Scientist: Which surface does this nanobody cover? The target is a pyridoxamine 5'-phosphate oxidase N-terminal domain-containing protein from Actinokineospora, with this sequence: MPPWTPVSTDQHPTDLLRLGFAEPPPATPPEERPREAPAPRQPVLDRLTTPMVELITRMDRVFLATAAADGECDFALCAGPPGFVHVLDDRRLACALVDPVPGLANLAANPRISVVLVDGRRGLHVNGHAGVVDDAWLRAAHPCLPPRFAGSRWVVVLVDEAYLHSGAFTG

The nanobody starts as: QLQLVESGGGLVQAGGSLRLSCTASGSQDIMGWFRQGPGKEREFVASIDKEGKNTYYVDSVKGRFTISRDNAKNTLYLQMNSLKSEDTAVYYCAAIDLDEPDFQEHWGKGTRVTVSS

Co-folded model of the target and the binder:
């Protein structure tokens, strides 16, 4: 069982260690590194780092989770050309709504959101608060937004937590 | 309760100028001007960030309109030069705070601008 954490944190989903998922099985030569030891945990930060920003700017899809006021969850794939997820600063990102995305109406009553981006063997988890904002407001504060999304609507995410998944996707 | 109060509208000849003001009851993050012409939907005109450093304009007003703000007075301005008949509209002051998770927009009641040919 991962310890008590919701994911690969204290409790671990990594908790995967208790759930019977493989601890990363020993598949590598043992002598260089103690691969038997648990992989180093990725820190949970309250802001986006340069590697996180680099991952975000390459993405053509993100996964969004929202919940209604009564807790009913919704999970959606949001897709677009690279650059459709734009980092506004180290605490904010915005996703252009190229196509309709289910569950965004939830944000009016419950602004909590979880965002997951996966780039091959790496992933980024972002938990925060979000709302849907017209381009005109966002572009005033952030004139570098890509012109191809002018006139769109954006899901703006205020970052509460961000952390990378690494190693786990390689294993 | 946040209040936004516009003033400065009126009747003006084409080619003329007007300056609109909007006084807010408290400090605001992003502010902007929108307008609604006869029989049209409300459209964006200009916006300005909290510090007054970055601005954004709809193409039809670029070079003619200038948005500015005086944060000491909680006041937003729109200087409108070279006015055209298509600028005739009710102009609305608006604000949003992108640091607040509800992203609520606040709107004034509007001030009428009529540009006669």
């Amino acid at each position: 069982m991962p310890p008590w954490t919701p994911v690969s944190t204290d409790q671990h989903p990594t908790d995967l260690l208790r759930l019977g998922f493989a601890e990363p099985p020993p598949a590598t030569p043992p002598e260089e590194r103690p691969r038997e030891a648990p992989a180093p945990r990725q820190p949970v930060l309250d802001r986006l780092t340069t590697p996180m920003v680099e991952l975000i700017t390459r993405m053509d899809r993100v996964f969004l989770a929202t919940a209604a006021a009564d807790g009913e969850c919704d999970f959606a794939l949001c897709a677009g050309p690279p650059g459709f997820v734009h980092v506004l600063d180290d605490r904010r990102l915005a996703c252009a709504l190229v196509d309709p995305v289910p569950g965004l109406a939830n944000l009016a009553a419950n602004p909590r959101i979880s965002v997951v981006l996966v780039d091959g063997r790496r992933g980024l988890h972002v938990n925060g608060h979000a709302g849907v904002v017209d381009d005109a407001w966002l572009r005033a504060a952030h004139p570098c937004l890509p012109p191809r999304f002018a006139g769109s609507r954006w899901v703006v995410v205020l970052v509460d937590e961000a952390y990378l998944h690494s190693g786990a996707f390689t294993g | 309760q946040l209040q936004l109060v516009e003033s400065g509208g009126g009747l003006v000849q084409a080619g003329g100028s007007l300056r609109l003001s909007c006084t807010a009851s408290g400090s605001q993050d992003i502010m902007g001007w929108f307008r609604q012409g006869p029989g049209k939907e409300r459209e964006f005109v200009a916006s300005i960030d909290k510090e007054g450093k970055n601005t954004y304009y709809v193409d039809s007003v670029k070079g003619r309109f200038t948005i500015s703000r005086d944060n000491a007075k909680n006041t937003l301005y729109l200087q409108m030069n070279s006015l055209k008949s298509e600028d005739t509209a009710v102009y609305y002051c608006a604000a949003i705070d992108l640091d607040e998770p509800d992203f609520q927009e606040h709107w004034g009641k509007g001030t009428r601008v009529t540009v006669s040919s």

Colleague: It covers the target's helix from Asp135 to Ala141, along with neighbouring loops and strand residues such as Arg92, Val133, Val156 and Leu158. Numbering runs sequentially along each chain, with no antibody scheme. All structures and effects on binding here come from a model's assessment of the interface, and none is measured.

Scientist: The first trial is Phe103→Ile, in the binder's CDR3 loop. What happens?

Colleague: It is predicted to diminish binding, so the starting design remains the parent sequence. Phe103 lies across the target's Ala130, Gly131, Val133, Val156 and Leu158, while the isoleucine variant has no reliable placement. A flat ring probably covers this nonpolar stretch of strands better than a smaller, branched side chain.

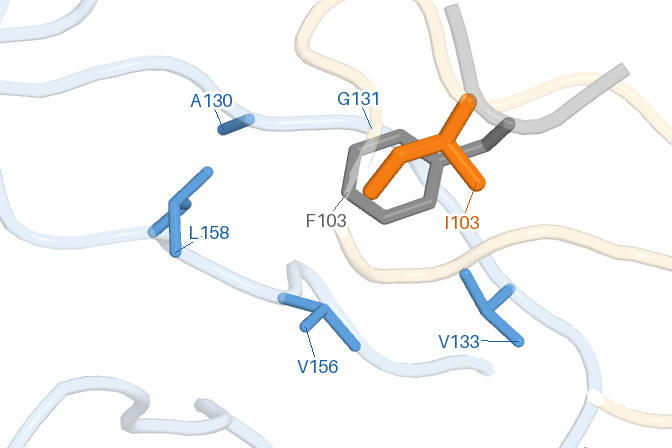
Phe103→Ile is shown with the old side chain gray, the new one orange, and the target's Ala130, Gly131, Val133, Val156 and Leu158 blue. Dashes in these pictures mark polar contacts in a single prediction; a bond that most other predictions lack is treated as absent in the text.

Scientist: What about Ser47→Asp, at the start of CDR2?

Colleague: Predicted affinity falls sharply. Ser47 forms a hydrogen bond to the backbone of the target's Ala136, and with aspartate no convincing complex emerges. A carboxylate cannot donate a hydrogen bond as a hydroxyl can, and burying its charge against the helix is probably costly.

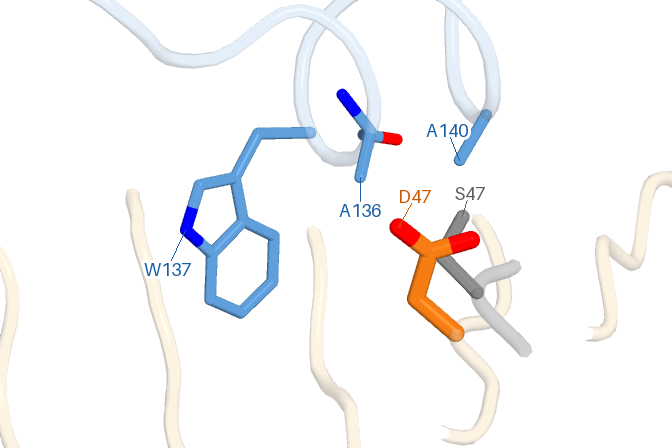
Ser47→Asp is shown beside the target's Ala136, Trp137 and Ala140.

Scientist: How does Asp102→Arg fare in CDR3?

Colleague: This swap is predicted to boost binding, and it enters the parent sequence. Aspartate has no lasting contact with the target, and arginine only grazes the target's Ala108. So little contact hardly explains the gain, though shedding a negative charge from an acidic loop may contribute.

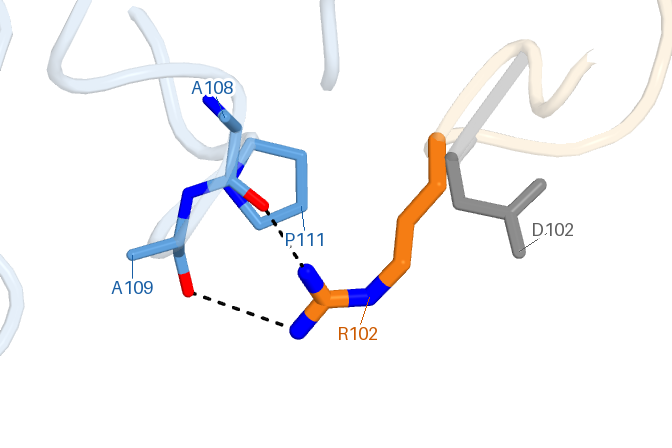
Asp102→Arg appears with the target's Ala108, Ala109 and Pro111.

Scientist: And Asp29→Glu, in CDR1?

Colleague: Predicted affinity is essentially unchanged, and the parent sequence keeps Asp29. Neither residue engages the target steadily, so extending the same charge by one carbon plausibly matters little.

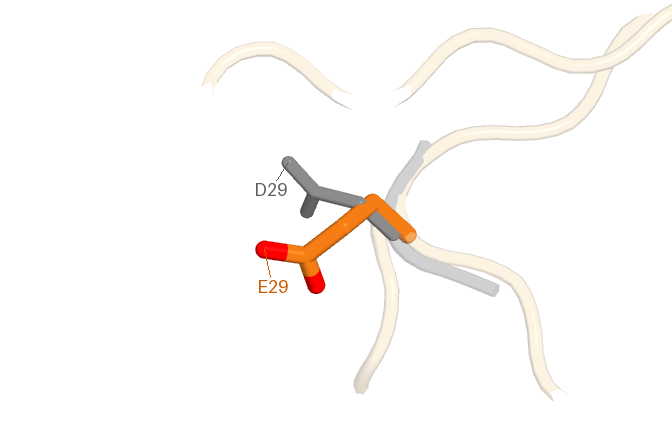
Asp29→Glu is shown with no target residue near enough to draw.

Scientist: What does Tyr56→Thr do, at the far end of CDR2?

Colleague: It is expected to hurt badly. Tyr56 rests against Ala136, Arg139 and Ala140 on the target's helix, whereas threonine only skims the latter two. Threonine still offers a hydroxyl, which suggests that the ring's reach and broad surface are what count.

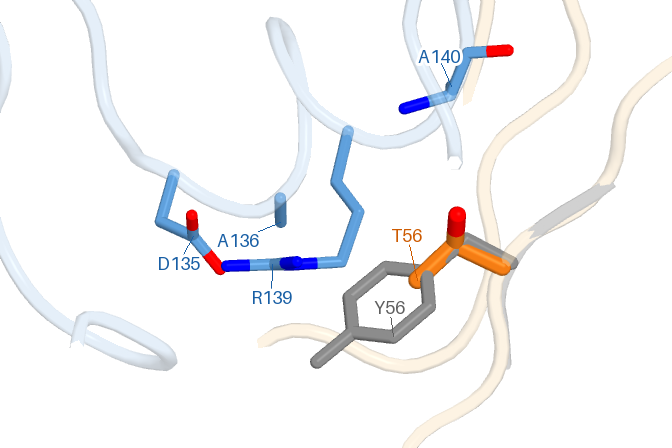
Tyr56→Thr is drawn with the target's Asp135, Ala136, Arg139 and Ala140.

Scientist: What comes of Ile48→Phe, also in CDR2?

Colleague: The variant is predicted to bind far more weakly. Ile48 makes only glancing contact with the target's Ala140, yet phenylalanine leaves the binding mode uncertain. That contact explains little. This position usually faces into a nanobody's core, so a bulky ring may displace neighbours that meet the helix.

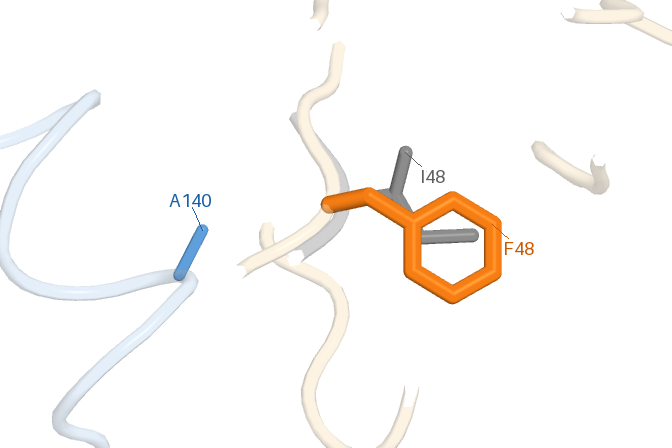
Ile48→Phe is laid onto the earlier design's pose, near the target's Ala140.

Scientist: Back in CDR3, how does Glu105→Leu turn out?

Colleague: Predicted affinity falls steeply. Glu105 sits near a like charge, the target's Asp134, but it also forms a hydrogen bond with the target's Trp137. The leucine variant cannot be placed with any certainty. Losing the polar interaction seems to outweigh any relief from repulsion.

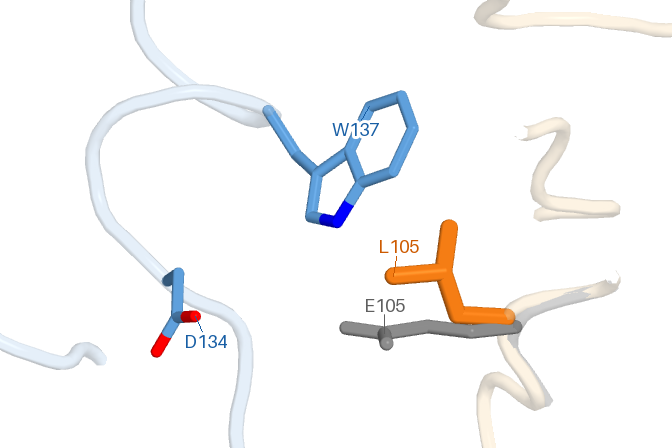
Glu105→Leu is overlaid on the earlier design's pose, with the target's Asp134 and Trp137.

Scientist: This trial combines Ile96→Val and Arg102→Tyr, both in CDR3. What is the result?

Colleague: Together they are predicted to diminish binding greatly, and neither is kept. Valine still meets the target's Trp137, as isoleucine does. Tyrosine settles against the target's Ala108, Ala109 and Pro111, where arginine only brushes Ala108, so broader contact is no guarantee of improvement. Valine may fit less snugly, or tyrosine may pull the loop out of position, but the trial cannot separate their effects.

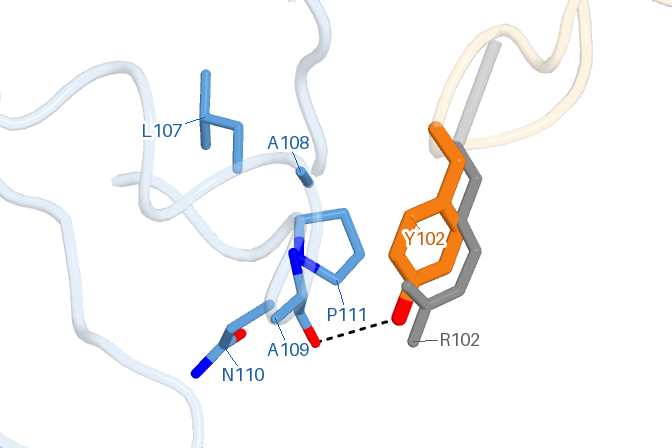
Arg102→Tyr is shown with the target's residues Leu107 through Pro111.

Scientist: What about Asp49→Asn in CDR2, together with Arg102→Ser?

Colleague: The pair is expected to help, and both swaps join the parent sequence. Asp49 lies against the target's Ala141, while asparagine lightly touches Ala140 and Ala141. Ser102 gives up arginine's faint contact with the target's Ala108 and finds no steady partner. These contacts don't explain the gain. A neutral amide may be easier to accommodate beside alanines than a charge, but neither swap can be credited alone.

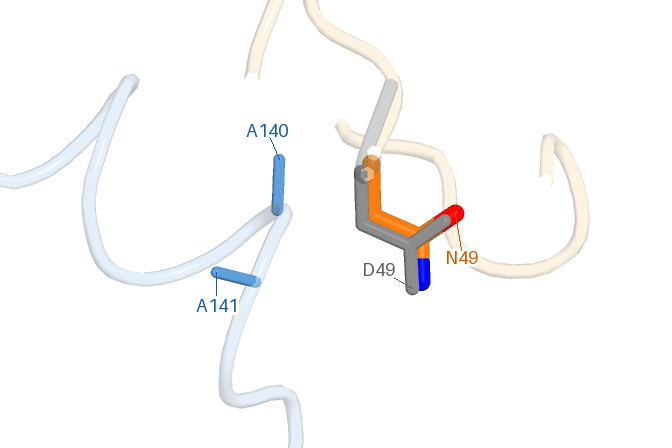
Asp49→Asn appears next to the target's Ala140 and Ala141.

Scientist: How does Ile96→Leu compare with that new parent sequence?

Colleague: It is predicted to bind much more weakly. Leucine still rests on the target's Trp137, but contacts disappear elsewhere in CDR3. The binder's Leu98 leaves the target's Leu138, its Pro101 leaves the target's Leu158, and its Glu105 loses the hydrogen bond to Trp137. The two side chains are the same size, so moving the branch point apparently shifts the surrounding loop.

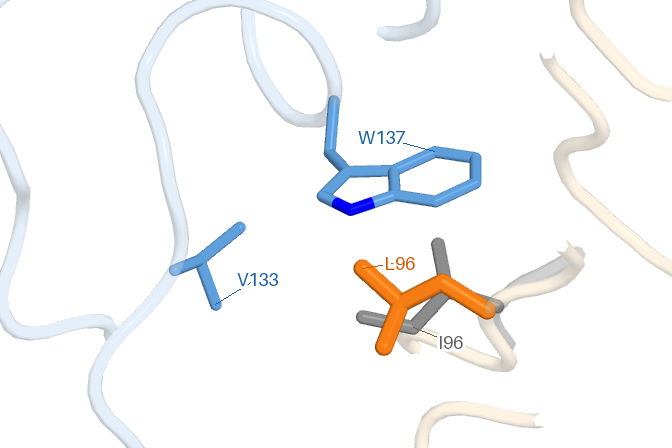
Ile96→Leu is drawn with the target's Val133 and Trp137.

Scientist: And Gly32→Leu, at the end of CDR1?

Colleague: That is expected to hurt severely. Gly32 just reaches the target's Trp137, and with leucine the model finds no dependable arrangement. Having no side chain, glycine probably leaves room for the tryptophan and the binder residues around it.

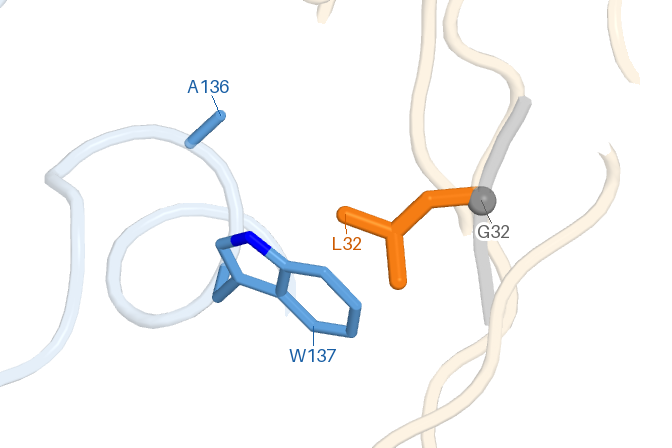
Gly32→Leu is shown alongside the target's Ala136 and Trp137.

Scientist: What is the effect of Ile30→Trp, nearby in CDR1?

Colleague: Predicted affinity falls a long way. Ile30 nestles against the target's Trp137 and Ala141, while the tryptophan variant has no well-defined bound position. Both are hydrophobic, so the likely problem is fitting a large, rigid ring system against the helix.

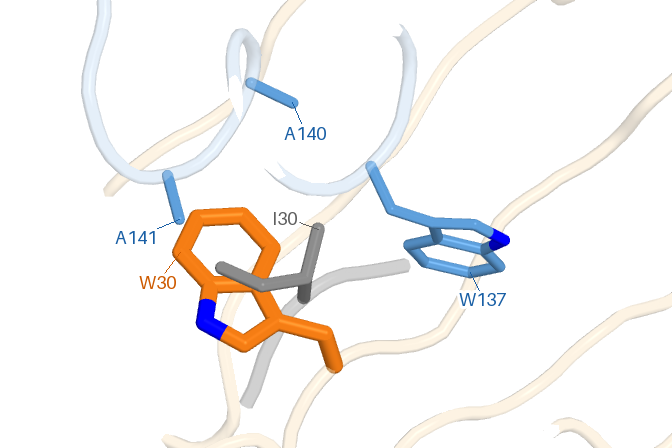
Ile30→Trp appears with the target's Trp137, Ala140 and Ala141.

Scientist: Returning to the binder's position 47, what does Ser47→Thr do?

Colleague: Predicted affinity rises, and Thr47 is carried into the parent sequence. Threonine preserves the hydrogen bond to the backbone of the target's Ala136 and adds close contact with Ala136 and Trp137. Unlike aspartate, it retains a neutral hydroxyl, and its extra methyl group seems to fill a small gap.

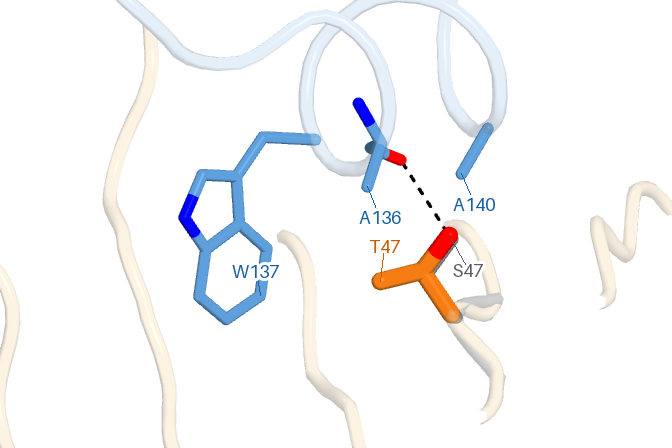
Ser47→Thr is drawn beside the target's Ala136, Trp137 and Ala140.

Scientist: And Thr47→Tyr at the same spot?

Colleague: This one is predicted to diminish binding drastically, so threonine stays. In place of threonine's hydrogen bond and close fit against the target's Ala136 and Trp137, there is no trustworthy model of the complex. Tyrosine has a hydroxyl too, but carries it on a ring that is probably far too long for the space.

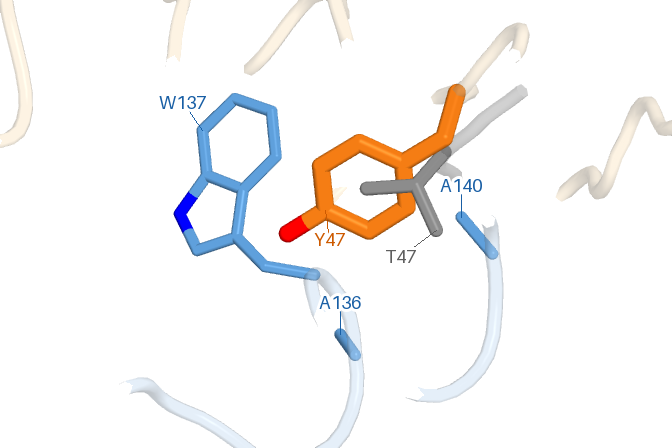
Thr47→Tyr is shown with the target's Ala136, Trp137 and Ala140.

Scientist: What happens with Leu98→Pro, in CDR3?

Colleague: The variant is predicted to bind far more weakly. Leu98 leans on the target's Leu138, while proline loses that contact and merely grazes the target's Arg92. Proline has less reach and restricts the backbone, so it may also reshape the loop.

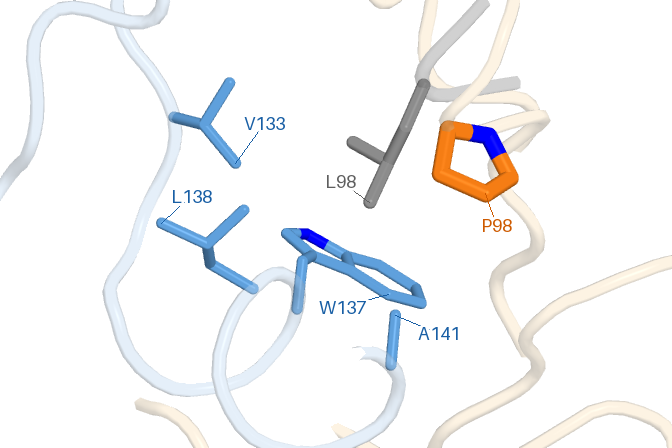
Leu98→Pro appears with the target's Val133, Trp137, Leu138 and Ala141.

Scientist: Which design comes out best overall?

Colleague: The one carrying Ser47→Thr, Asp49→Asn and Asp102→Ser relative to the start. It is predicted to bind far more tightly than the starting nanobody, and its interface is modelled with confidence. Its sequence is: QLQLVESGGGLVQAGGSLRLSCTASGSQDIMGWFRQGPGKEREFVATINKEGKNTYYVDSVKGRFTISRDNAKNTLYLQMNSLKSEDTAVYYCAAIDLDEPSFQEHWGKGTRVTVSS

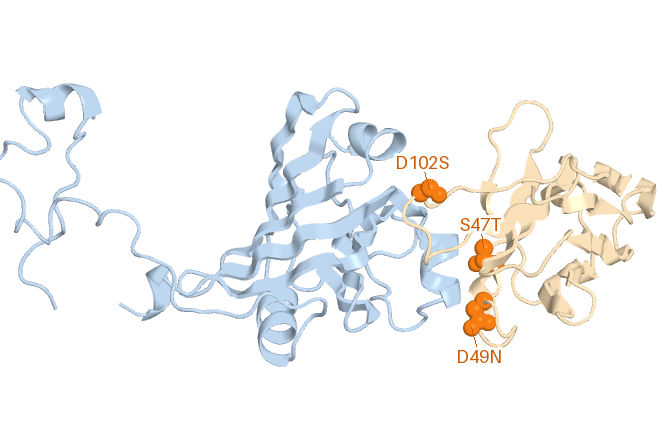
The whole final complex is shown with the target pale blue, the binder pale orange, and side chains that differ from the start as orange spheres.

Scientist: So what does this target want from a binder?

Colleague: The predictions favor a closely fitted, mostly nonpolar pocket around the target's Trp137. The binder builds it from Ile30, Phe34, Ala94 and Ile96, with Glu105 supplying a hydrogen bond and Gly32 apparently leaving room. At binder position 47, they favor a small hydroxyl-bearing residue that bonds to the helix backbone, with threonine the best of those tried.

They also favor aromatic rings at the binder's Tyr56, against the helix, and Phe103, across the strands, plus leucine at 98 to reach the target's Leu138. The binder's Phe44, Asn54 and Pro101 add contacts, and its Asp99 forms a salt bridge with the target's Arg92, though no trial tests these. Toward the edge, the binder's neutral Asn49 and Ser102 are favored as a pair.

In the binder, the predictions argue against added bulk at 30, 32 and 48, an acid or a large ring at 47, and smaller replacements for the rings at 56 and 103. They also disfavor proline at 98 and leucine at 96 or 105. Around this helix, the exact shape of a side chain appears to matter more than simply adding hydrophobic surface.